# Exploring side-chain changes in a nanobody against mycoredoxin

The starting design was a nanobody (VHH) modelled against a patch of helices and loops on its target, mycoredoxin.

Target sequence: MAEATKLYGTSWCPHTSRSRSILDRQKVPYTWFDIERDPSACAFVERTNRGNRSVPTIVFPDGSILVEPADFDLIQKCQEVNK

Starting design: EVQLVESGGGVVQPGGSLRLSCAASGSISDVINMAWYRQAPGKQRELVALIYSDGVTNSADSVKGRFTISRVNAKDTVYLQMNSLRPEDTALYYCYMLQWRGSRRVGYWGQGTLVTVSS

Predicted complex (target, then binder):
């Protein structure tokens, strides 16, 4: 069973909202983690980003991670992802 | 199965224009998007522009303002209008379609159409 894409962010962040829309349009399934409500998710984001709460942080099934990606870079990555 | 057939490539001078076409046929059902990619000699294939089934488009910064992706209302045909062409736009241009097949996203590639920009 392949792991789903994981999207970490906050509900008020415009960049997070744009990234969620891109995943939705690309029909990439993902699990949403709100770092303001999930201490473990927040800790993961901080560990991944040298202590910073950089959002969105997106983890793909192949293990690659995009942090605050430009919209077109995220789109291109999504075109490559299976499921 | 889906077949994609590109046309419209050719040789053009810098500053010129070309319009590429991609006709899709076969078992087309739940299309997510159609796109144009290009691959220049010695370089990796890169996404140029895409259009979703609802008509929303996105383009690479390198072609914004110069290239426009579009489609015919009923369909399975997309175009790439390329204006203000530069030598660095020289590449093999591929049509791509992403659609649902059951519970999986499946991509289909055309064979490519060559665009050469030179004096």
């Amino acid at each position: 069973m392949a792991e789903a894409t994981k999207l970490y962010g906050t509900s008020w962040c415009p960049h997070t909202s744009r990234s969620r829309s891109i995943l939705d349009r690309q029909k990439v399934p993902y699990t949403w983690f709100d770092i303001e409500r999930d201490p473990s998710a927040c800790a993961f984001v901080e560990r991944t980003n040298r202590g910073n709460r950089s959002v969105p942080t997106i983890v793909f099934p192949d293990g690659s991670i995009l942090v605050e990606p430009a919209d077109f870079d995220l789109i291109q990555k999504c075109q490559e992802v299976n499921k | 199965e889906v077949q994609l057939v590109e046309s419209g490539g050719g040789v053009v001078q810098p500053g010129g224009s070309l319009r590429l076409s991609c006709a899709a046929s076969g078992s087309i059902s739940d299309v997510i998007n159609m796109a144009w990619y290009r691959q220049a000699p010695g370089k990796q294939r890169e996404l140029v522009a895409l259009i979703y089934s609802d008509g929303v488009t996105n383009s690479a910064d390198s072609v914004k303002g110069r290239f426009t992706i579009s489609r015919v209302n009923a369909k399975d045909t997309v175009y790439l209008q390329m204006n203000s062409l530069r030598p660095e736009d020289t590449a093999l241009y591929y049509c791509y379609m992403l659609q649902w097949r059951g519970s999986r996203r499946v991509g289909y590639w055309g064979q490519g159409t060559l665009v050469t920009v030179s004096s």

All structures and outcomes here were computed, and no binding was measured. Residues are numbered sequentially along each chain, not by an antibody scheme.

The binder's Leu47, Leu50, Asn58 and Ala60 together covered the target's Phe72, Ile75 and Gln76, while Tyr52, Asp54 and Val56 of CDR2 surrounded target Arg25. In CDR1, Ile32 rested on target Gln26 and Lys27, and Asn33 hydrogen-bonded to target Gln79. In CDR3, Trp100 and Arg105 lay against target Lys27, with the arginine also bonding to the target backbone.

Each round began from the best design so far, called the parent. All changes were made in the binder.

## Round 1: Y52W

Tyr52 in CDR2 lay against target Arg25 and hydrogen-bonded to target Gln26. Computationally, the binder carrying Y52W bound more favorably than the parent and replaced it.

Tryptophan gave up the hydrogen bond but packed against target Arg25, Gln26 and Ile75, while binder Val56 eased away from the arginine. The broader ring probably buried enough surface to repay those losses.

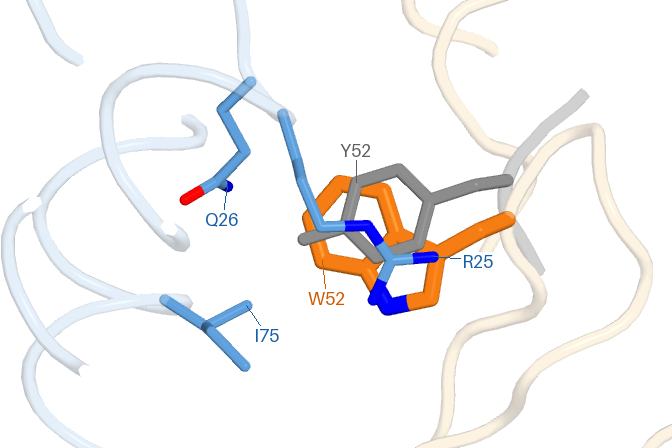
Y52W with target Arg25, Gln26 and Ile75, showing the old side chain in gray, the new in orange and target residues in blue. Throughout, dashed lines are the polar contacts of just the one model drawn; the text follows the consensus of the predictions, so the two can differ.

## Round 2: L98Y

Leu98 in CDR3 only grazed target Gln26 and Gln79. Carrying L98Y, the binder was predicted to attach far less firmly, and the change was dropped.

No reliable bound arrangement emerged. The space may have been too tight for a rigid aromatic ring.

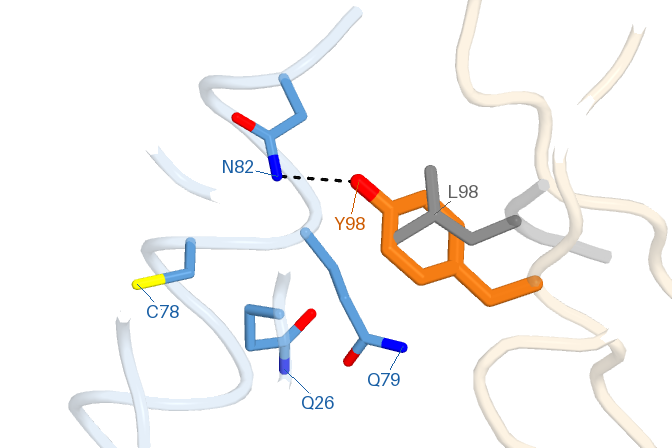
L98Y with target Gln26, Cys78, Gln79 and Asn82.

## Round 3: L50Y+V56I

In CDR2, Leu50 rested on target Ile75, and Val56 brushed target Arg25. Following L50Y+V56I, the modelled complex was much less stable, so the parent stayed.

The binder's placement became uncertain. Both side chains had grown, making crowding plausible, but neither change was tested alone.

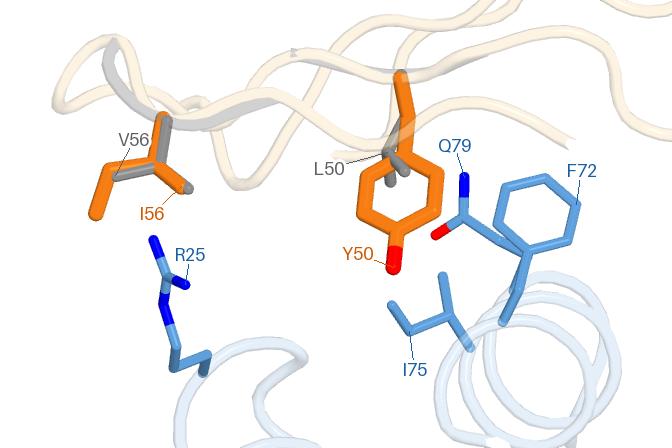
L50Y+V56I overlaid on the parent's pose, with target Arg25, Phe72, Ile75 and Gln79.

## Round 4: L50W+R105E+G107Y

Binder Leu50 touched target Ile75, and Gly107 had no steady partner. Binder Arg105 lay on target Lys27 and hydrogen-bonded to the backbone of target Gln26, Cys78 and Val81. The variant was predicted to be strongly affinity-lowering and was discarded.

It could not be positioned with confidence. Glutamate cannot donate hydrogen bonds to backbone carbonyls as arginine does, although either new aromatic ring might also have interfered.

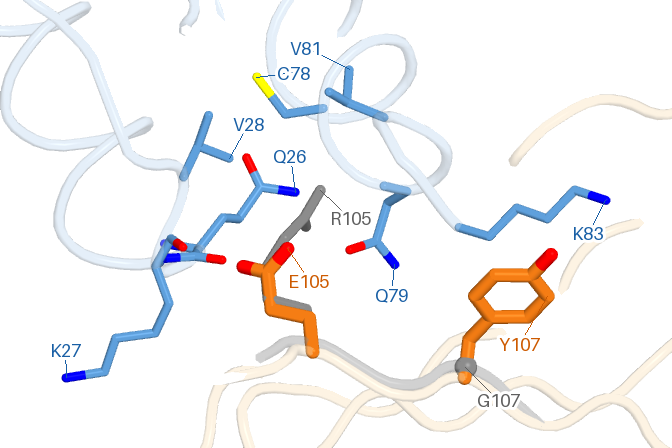
R105E+G107Y overlaid on the parent's pose, with target Gln26, Cys78, Val81 and Lys83.

## Round 5: I32F+N33A

In CDR1, Ile32 contacted target Gln26 and Lys27, and Asn33 bonded to target Gln79. Once I32F+N33A was introduced, the predicted interaction weakened sharply, and the parent was retained.

There was no dependable structure to inspect. Alanine's inability to form a side-chain hydrogen bond, phenylalanine's bulk, or both could have been responsible.

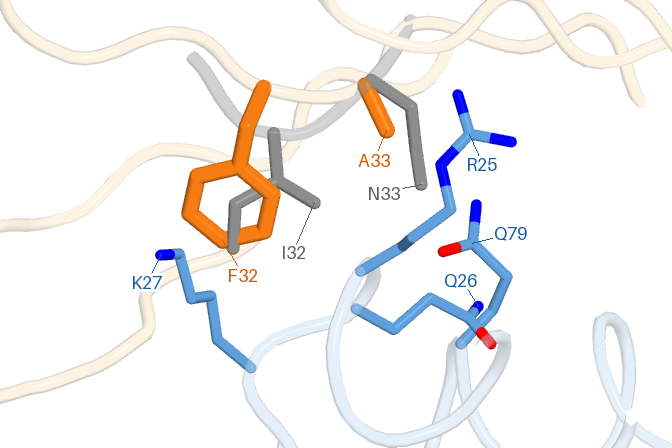
I32F+N33A overlaid on the parent's pose, with target Gln26, Lys27 and Gln79.

## Round 6: D54E+S59G+L98M

Binder Asp54 formed a salt bridge with target Arg25. Ser59 skimmed target Phe72, as Leu98 did target Gln26 and Gln79. Computationally, this variant bound far less favorably than the parent and was set aside.

Glu54 kept the bridge, Gly59 remained peripheral and Met98 met target Gln79. Binder Val56 regained target Arg25, while Leu50 lost target Ile75. These modest shifts did not explain so large a decline.

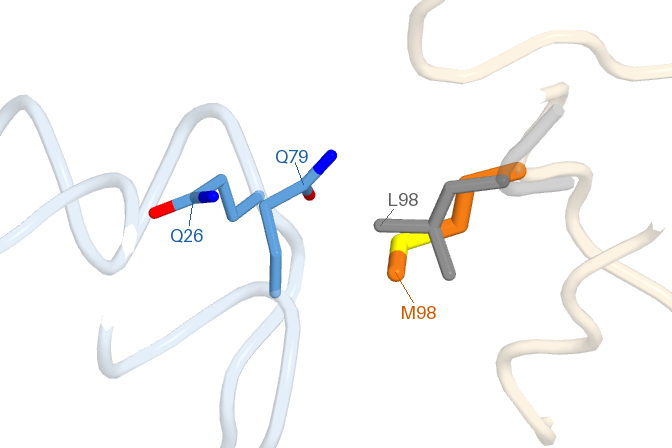
L98M with target Gln26 and Gln79.

## Round 7: D54E+R105N+G107P

Binder Asp54 paired with target Arg25, Arg105 held the target backbone, and Gly107 made no lasting contact. Carrying these changes, the binder was expected to attach less firmly, so they were not kept.

Glu54 again preserved the bridge. Asn105 bonded to target Asn82 and the Gln26 backbone but no longer to Cys78 or Val81. Pro107 only grazed the target, and binder Leu50 lost its packing. Asparagine's shorter reach was one plausible cause.

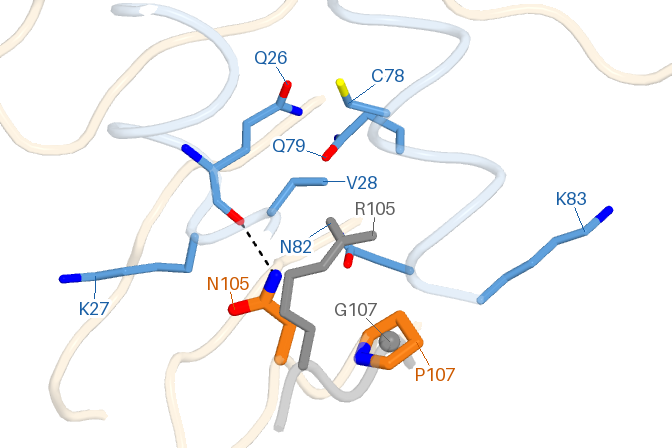
R105N+G107P with target Gln26, Cys78, Asn82 and Lys83.

## Round 8: L50F+S59Q+R105S

Binder Leu50 sat on target Ile75, Ser59 lay near target Phe72, and Arg105 bonded to the target backbone. Following the changes, the computed complex was far less stable, and the parent stood.

No convincing binding mode appeared. Serine was probably too short to replace arginine, though the other changes may have contributed.

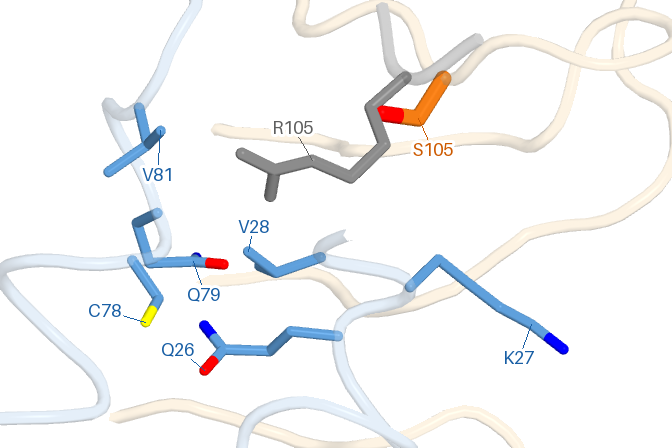
R105S overlaid on the parent's pose, with target Gln26, Lys27, Cys78 and Val81.

## Round 9: I32T+L50T+S59D

Binder Ile32 leaned on target Gln26 and Lys27, Leu50 on target Ile75, and Ser59 very lightly on target Phe72. The variant was predicted to lower affinity greatly and was dropped.

Its placement was unresolved. Replacing two hydrophobic side chains with smaller, more polar threonines may have loosened the packing.

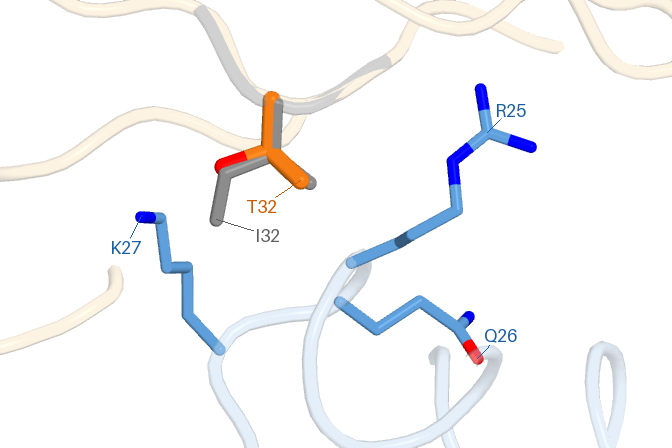
I32T overlaid on the parent's pose, with target Arg25, Gln26 and Lys27.

## Round 10: W100Y+G107D

In CDR3, Trp100 lay against target Lys27, while Gly107 had no regular partner. Once W100Y+G107D was introduced, the modelled interaction strengthened, and this variant became the parent.

Tyr100 kept the lysine contact, and Asp107 packed against target Lys83 and formed a salt bridge with it. Binder Leu50 lost target Ile75. The new charge pair was an appealing explanation, but the two changes were not separated.

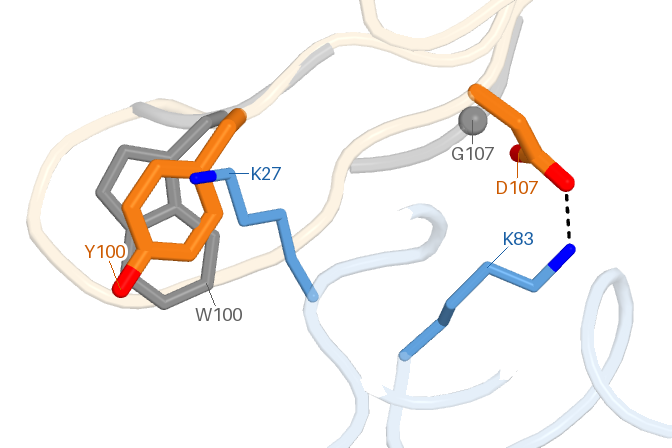
W100Y+G107D with target Lys27 and Lys83.

## Round 11: V56E+Y96Q+G102P

Binder Val56 scarcely reached target Arg25. In CDR3, Tyr96 hydrogen-bonded to target Lys83 and the Gln79 backbone, and Gly102 made no steady contact. Computationally, the variant bound more favorably than the parent, and all three changes were carried forward.

Glu56 joined Asp54 in pairing with target Arg25, Gln96 bonded to target Gln79, and Pro102 stayed off the interface. Binder Asn33 and Tyr37 gained hydrogen bonds to target Gln26 and Gln79 respectively, and Leu98 settled against target Lys83. Better charge matching and a richer polar network may both have helped.

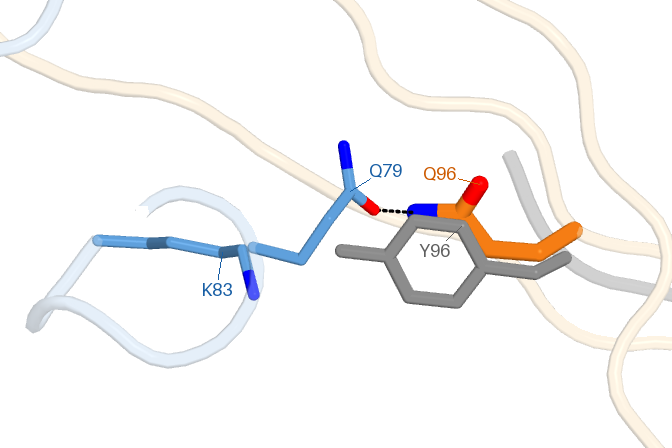
Y96Q with target Gln79 and Lys83.

## Round 12: W52Y+D107W

Binder Trp52 spanned target Arg25, Gln26 and Ile75, and Asp107 paired with target Lys83. Carrying W52Y+D107W, the binder was predicted to attach less firmly, so the parent remained.

Tyr52 recovered its bond to target Gln26 but lost Ile75. Trp107 touched target Gln79, Asn82 and Lys83 and bonded to the Asn82 backbone, while binder Leu98 and Arg105 left that lysine. The new contacts apparently did not offset losing the salt bridge and undoing round 1.

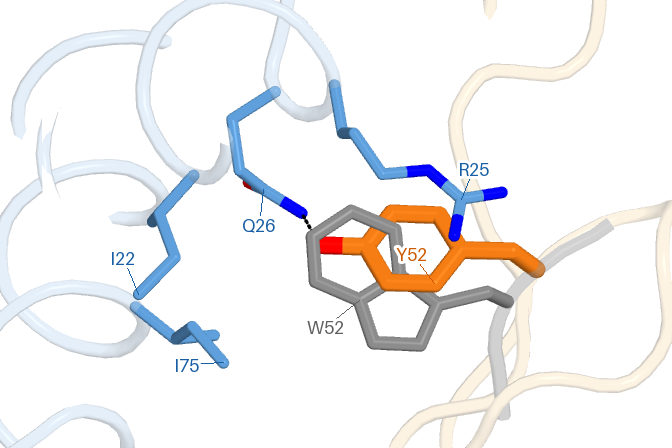
W52Y with target Ile22, Arg25, Gln26 and Ile75.

## Round 13: N58R+Q96Y+R105A

Binder Asn58 rested on target Phe72 and Ile75, and Gln96 bonded to target Gln79. Arg105 held the target backbone and touched target Lys27 and Lys83. Following the changes, the predicted complex was much less stable, and the variant was rejected.

No trustworthy arrangement resulted. Alanine could not supply arginine's hydrogen bonds, and Arg58 may have suited its hydrophobic neighbors poorly.

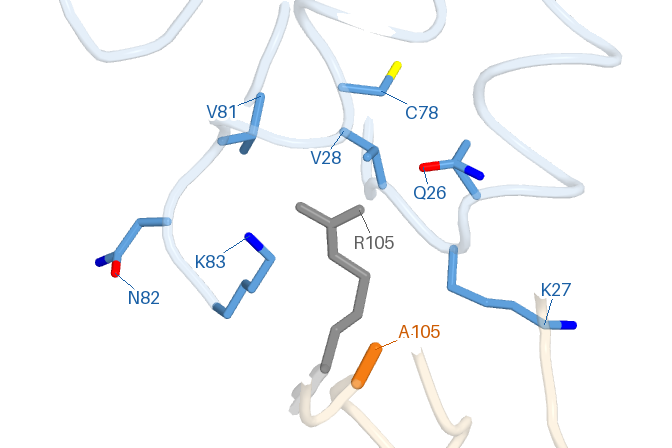
R105A overlaid on the parent's pose, with target Gln26, Lys27, Cys78, Val81 and Lys83.

## Round 14: L98I+R104L

In CDR3, Leu98 pressed against target Lys83, which Arg104 only brushed. Variant L98I+R104L was computed to be strongly affinity-lowering and was not kept.

Ile98 contacted target Gln79 instead, and Leu104 found no steady partner. Binder Arg105 lost its bond to target Val81, and both it and Asp107 stopped packing against target Lys83. The changes seemed to have unsettled neighboring CDR3 contacts.

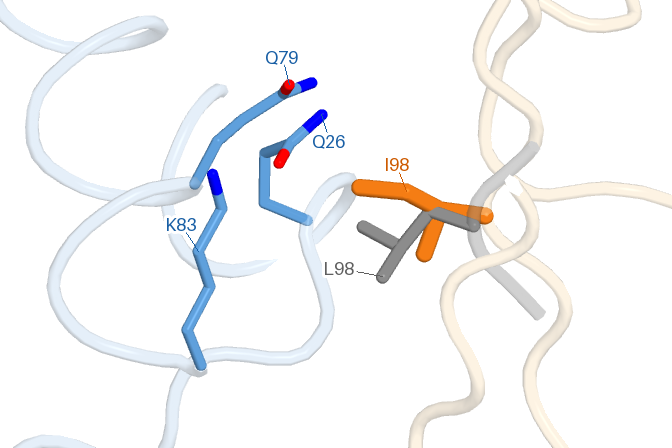
L98I with target Gln26, Gln79 and Lys83.

## Round 15: D54K+S59E

In CDR2, Asp54 paired with target Arg25, and Ser59 grazed target Phe72. Once D54K+S59E was introduced, the predicted interaction weakened, leaving the parent in place.

Lys54 made no steady contact, and Glu59 stayed peripheral. Binder Leu50 gained target Gln79, but Asn33 lost target Gln26 and Leu98 lost target Lys83. Putting a positive charge beside the target's arginine probably contributed.

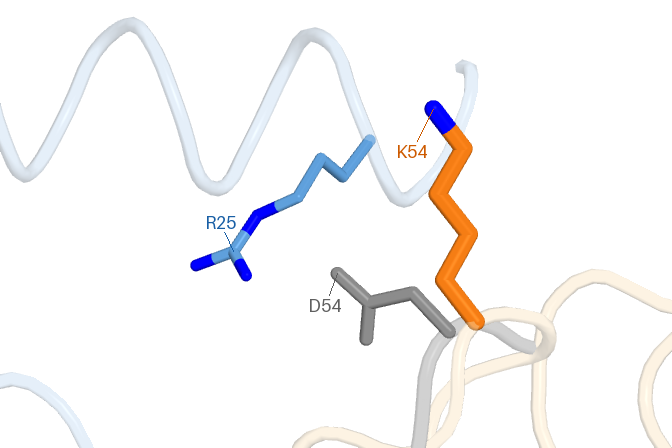
D54K with target Arg25.

## Round 16: S59I+Y100Q

Binder Ser59 hardly touched target Phe72, while Tyr100 lay along target Lys27. Computationally, this variant bound less favorably than the parent and was dropped.

Both new residues kept similar contacts, though binder Arg105 lost target Lys83. An aromatic ring may cover lysine's hydrocarbon stem better than glutamine does, but the contacts left the cause open.

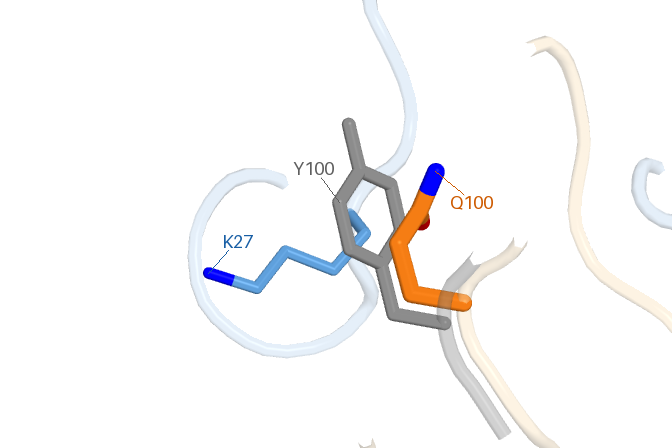
Y100Q with target Lys27.

## Round 17: N58W+D107Y

Binder Asn58 sat against target Phe72 and Ile75, and Asp107 paired with target Lys83. Carrying N58W+D107Y, the binder was expected to attach far less firmly, and the parent was kept.

The variant could not be placed reliably. Tyrosine removed the bridging charge, and tryptophan may have overfilled position 58.

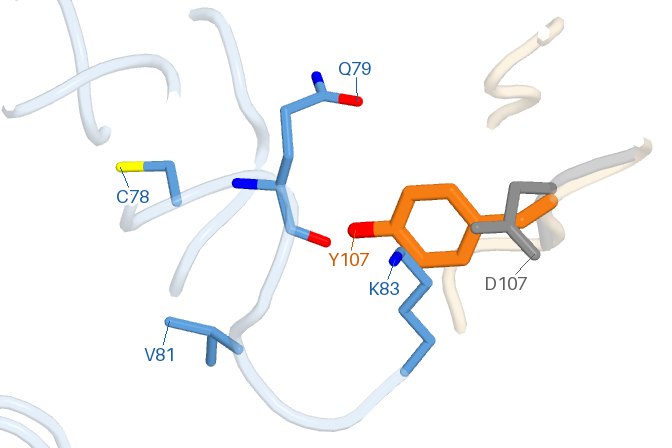
D107Y overlaid on the parent's pose, with target Cys78, Gln79, Val81 and Lys83.

## The resulting design

The best design came from round 11 and carried Y52W+V56E+Y96Q+W100Y+G102P+G107D. It was predicted to bind far better than the start, with a confidently modelled interface.

Final sequence: EVQLVESGGGVVQPGGSLRLSCAASGSISDVINMAWYRQAPGKQRELVALIWSDGETNSADSVKGRFTISRVNAKDTVYLQMNSLRPEDTALYYCQMLQYRPSRRVDYWGQGTLVTVSS

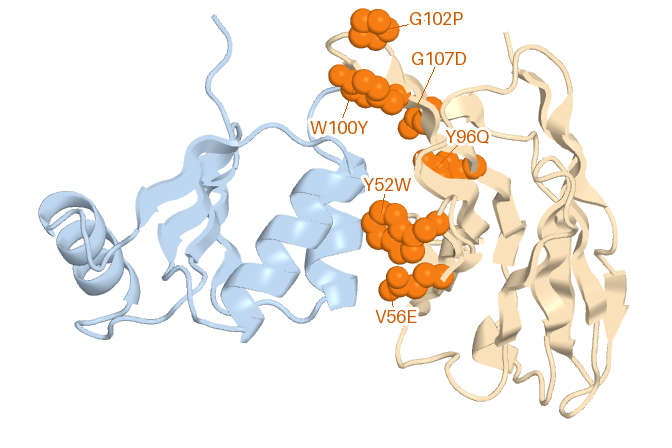
The final complex, with the target in pale blue, the binder in pale orange and side chains differing from the start as orange spheres.

## What mycoredoxin wants from a binder

The predictions favored acidic side chains facing the target's positive charges: binder Asp54 and Glu56 at target Arg25, and Asp107 at target Lys83. They also favored aromatic cover, with Trp52 across target Arg25, Gln26 and Ile75, and Tyr100 along target Lys27. Of the retained changes, only Y52W was tested alone.

The favored binder kept Arg105, a long hydrogen-bond donor, against the target backbone, and placed polar Asn33, Tyr37 and Gln96 around target Gln79. Its Ile32 and Leu98 supplied aliphatic packing, while Leu47, Asn58 and Ala60 covered target Phe72.

The predictions argued against tyrosine at binder position 98. They also disfavored every variant that replaced the binder's Ile32, Leu50, Asp54, Asn58, Ser59, Leu98, Arg105 or Asp107, although those warnings came almost entirely from combined changes.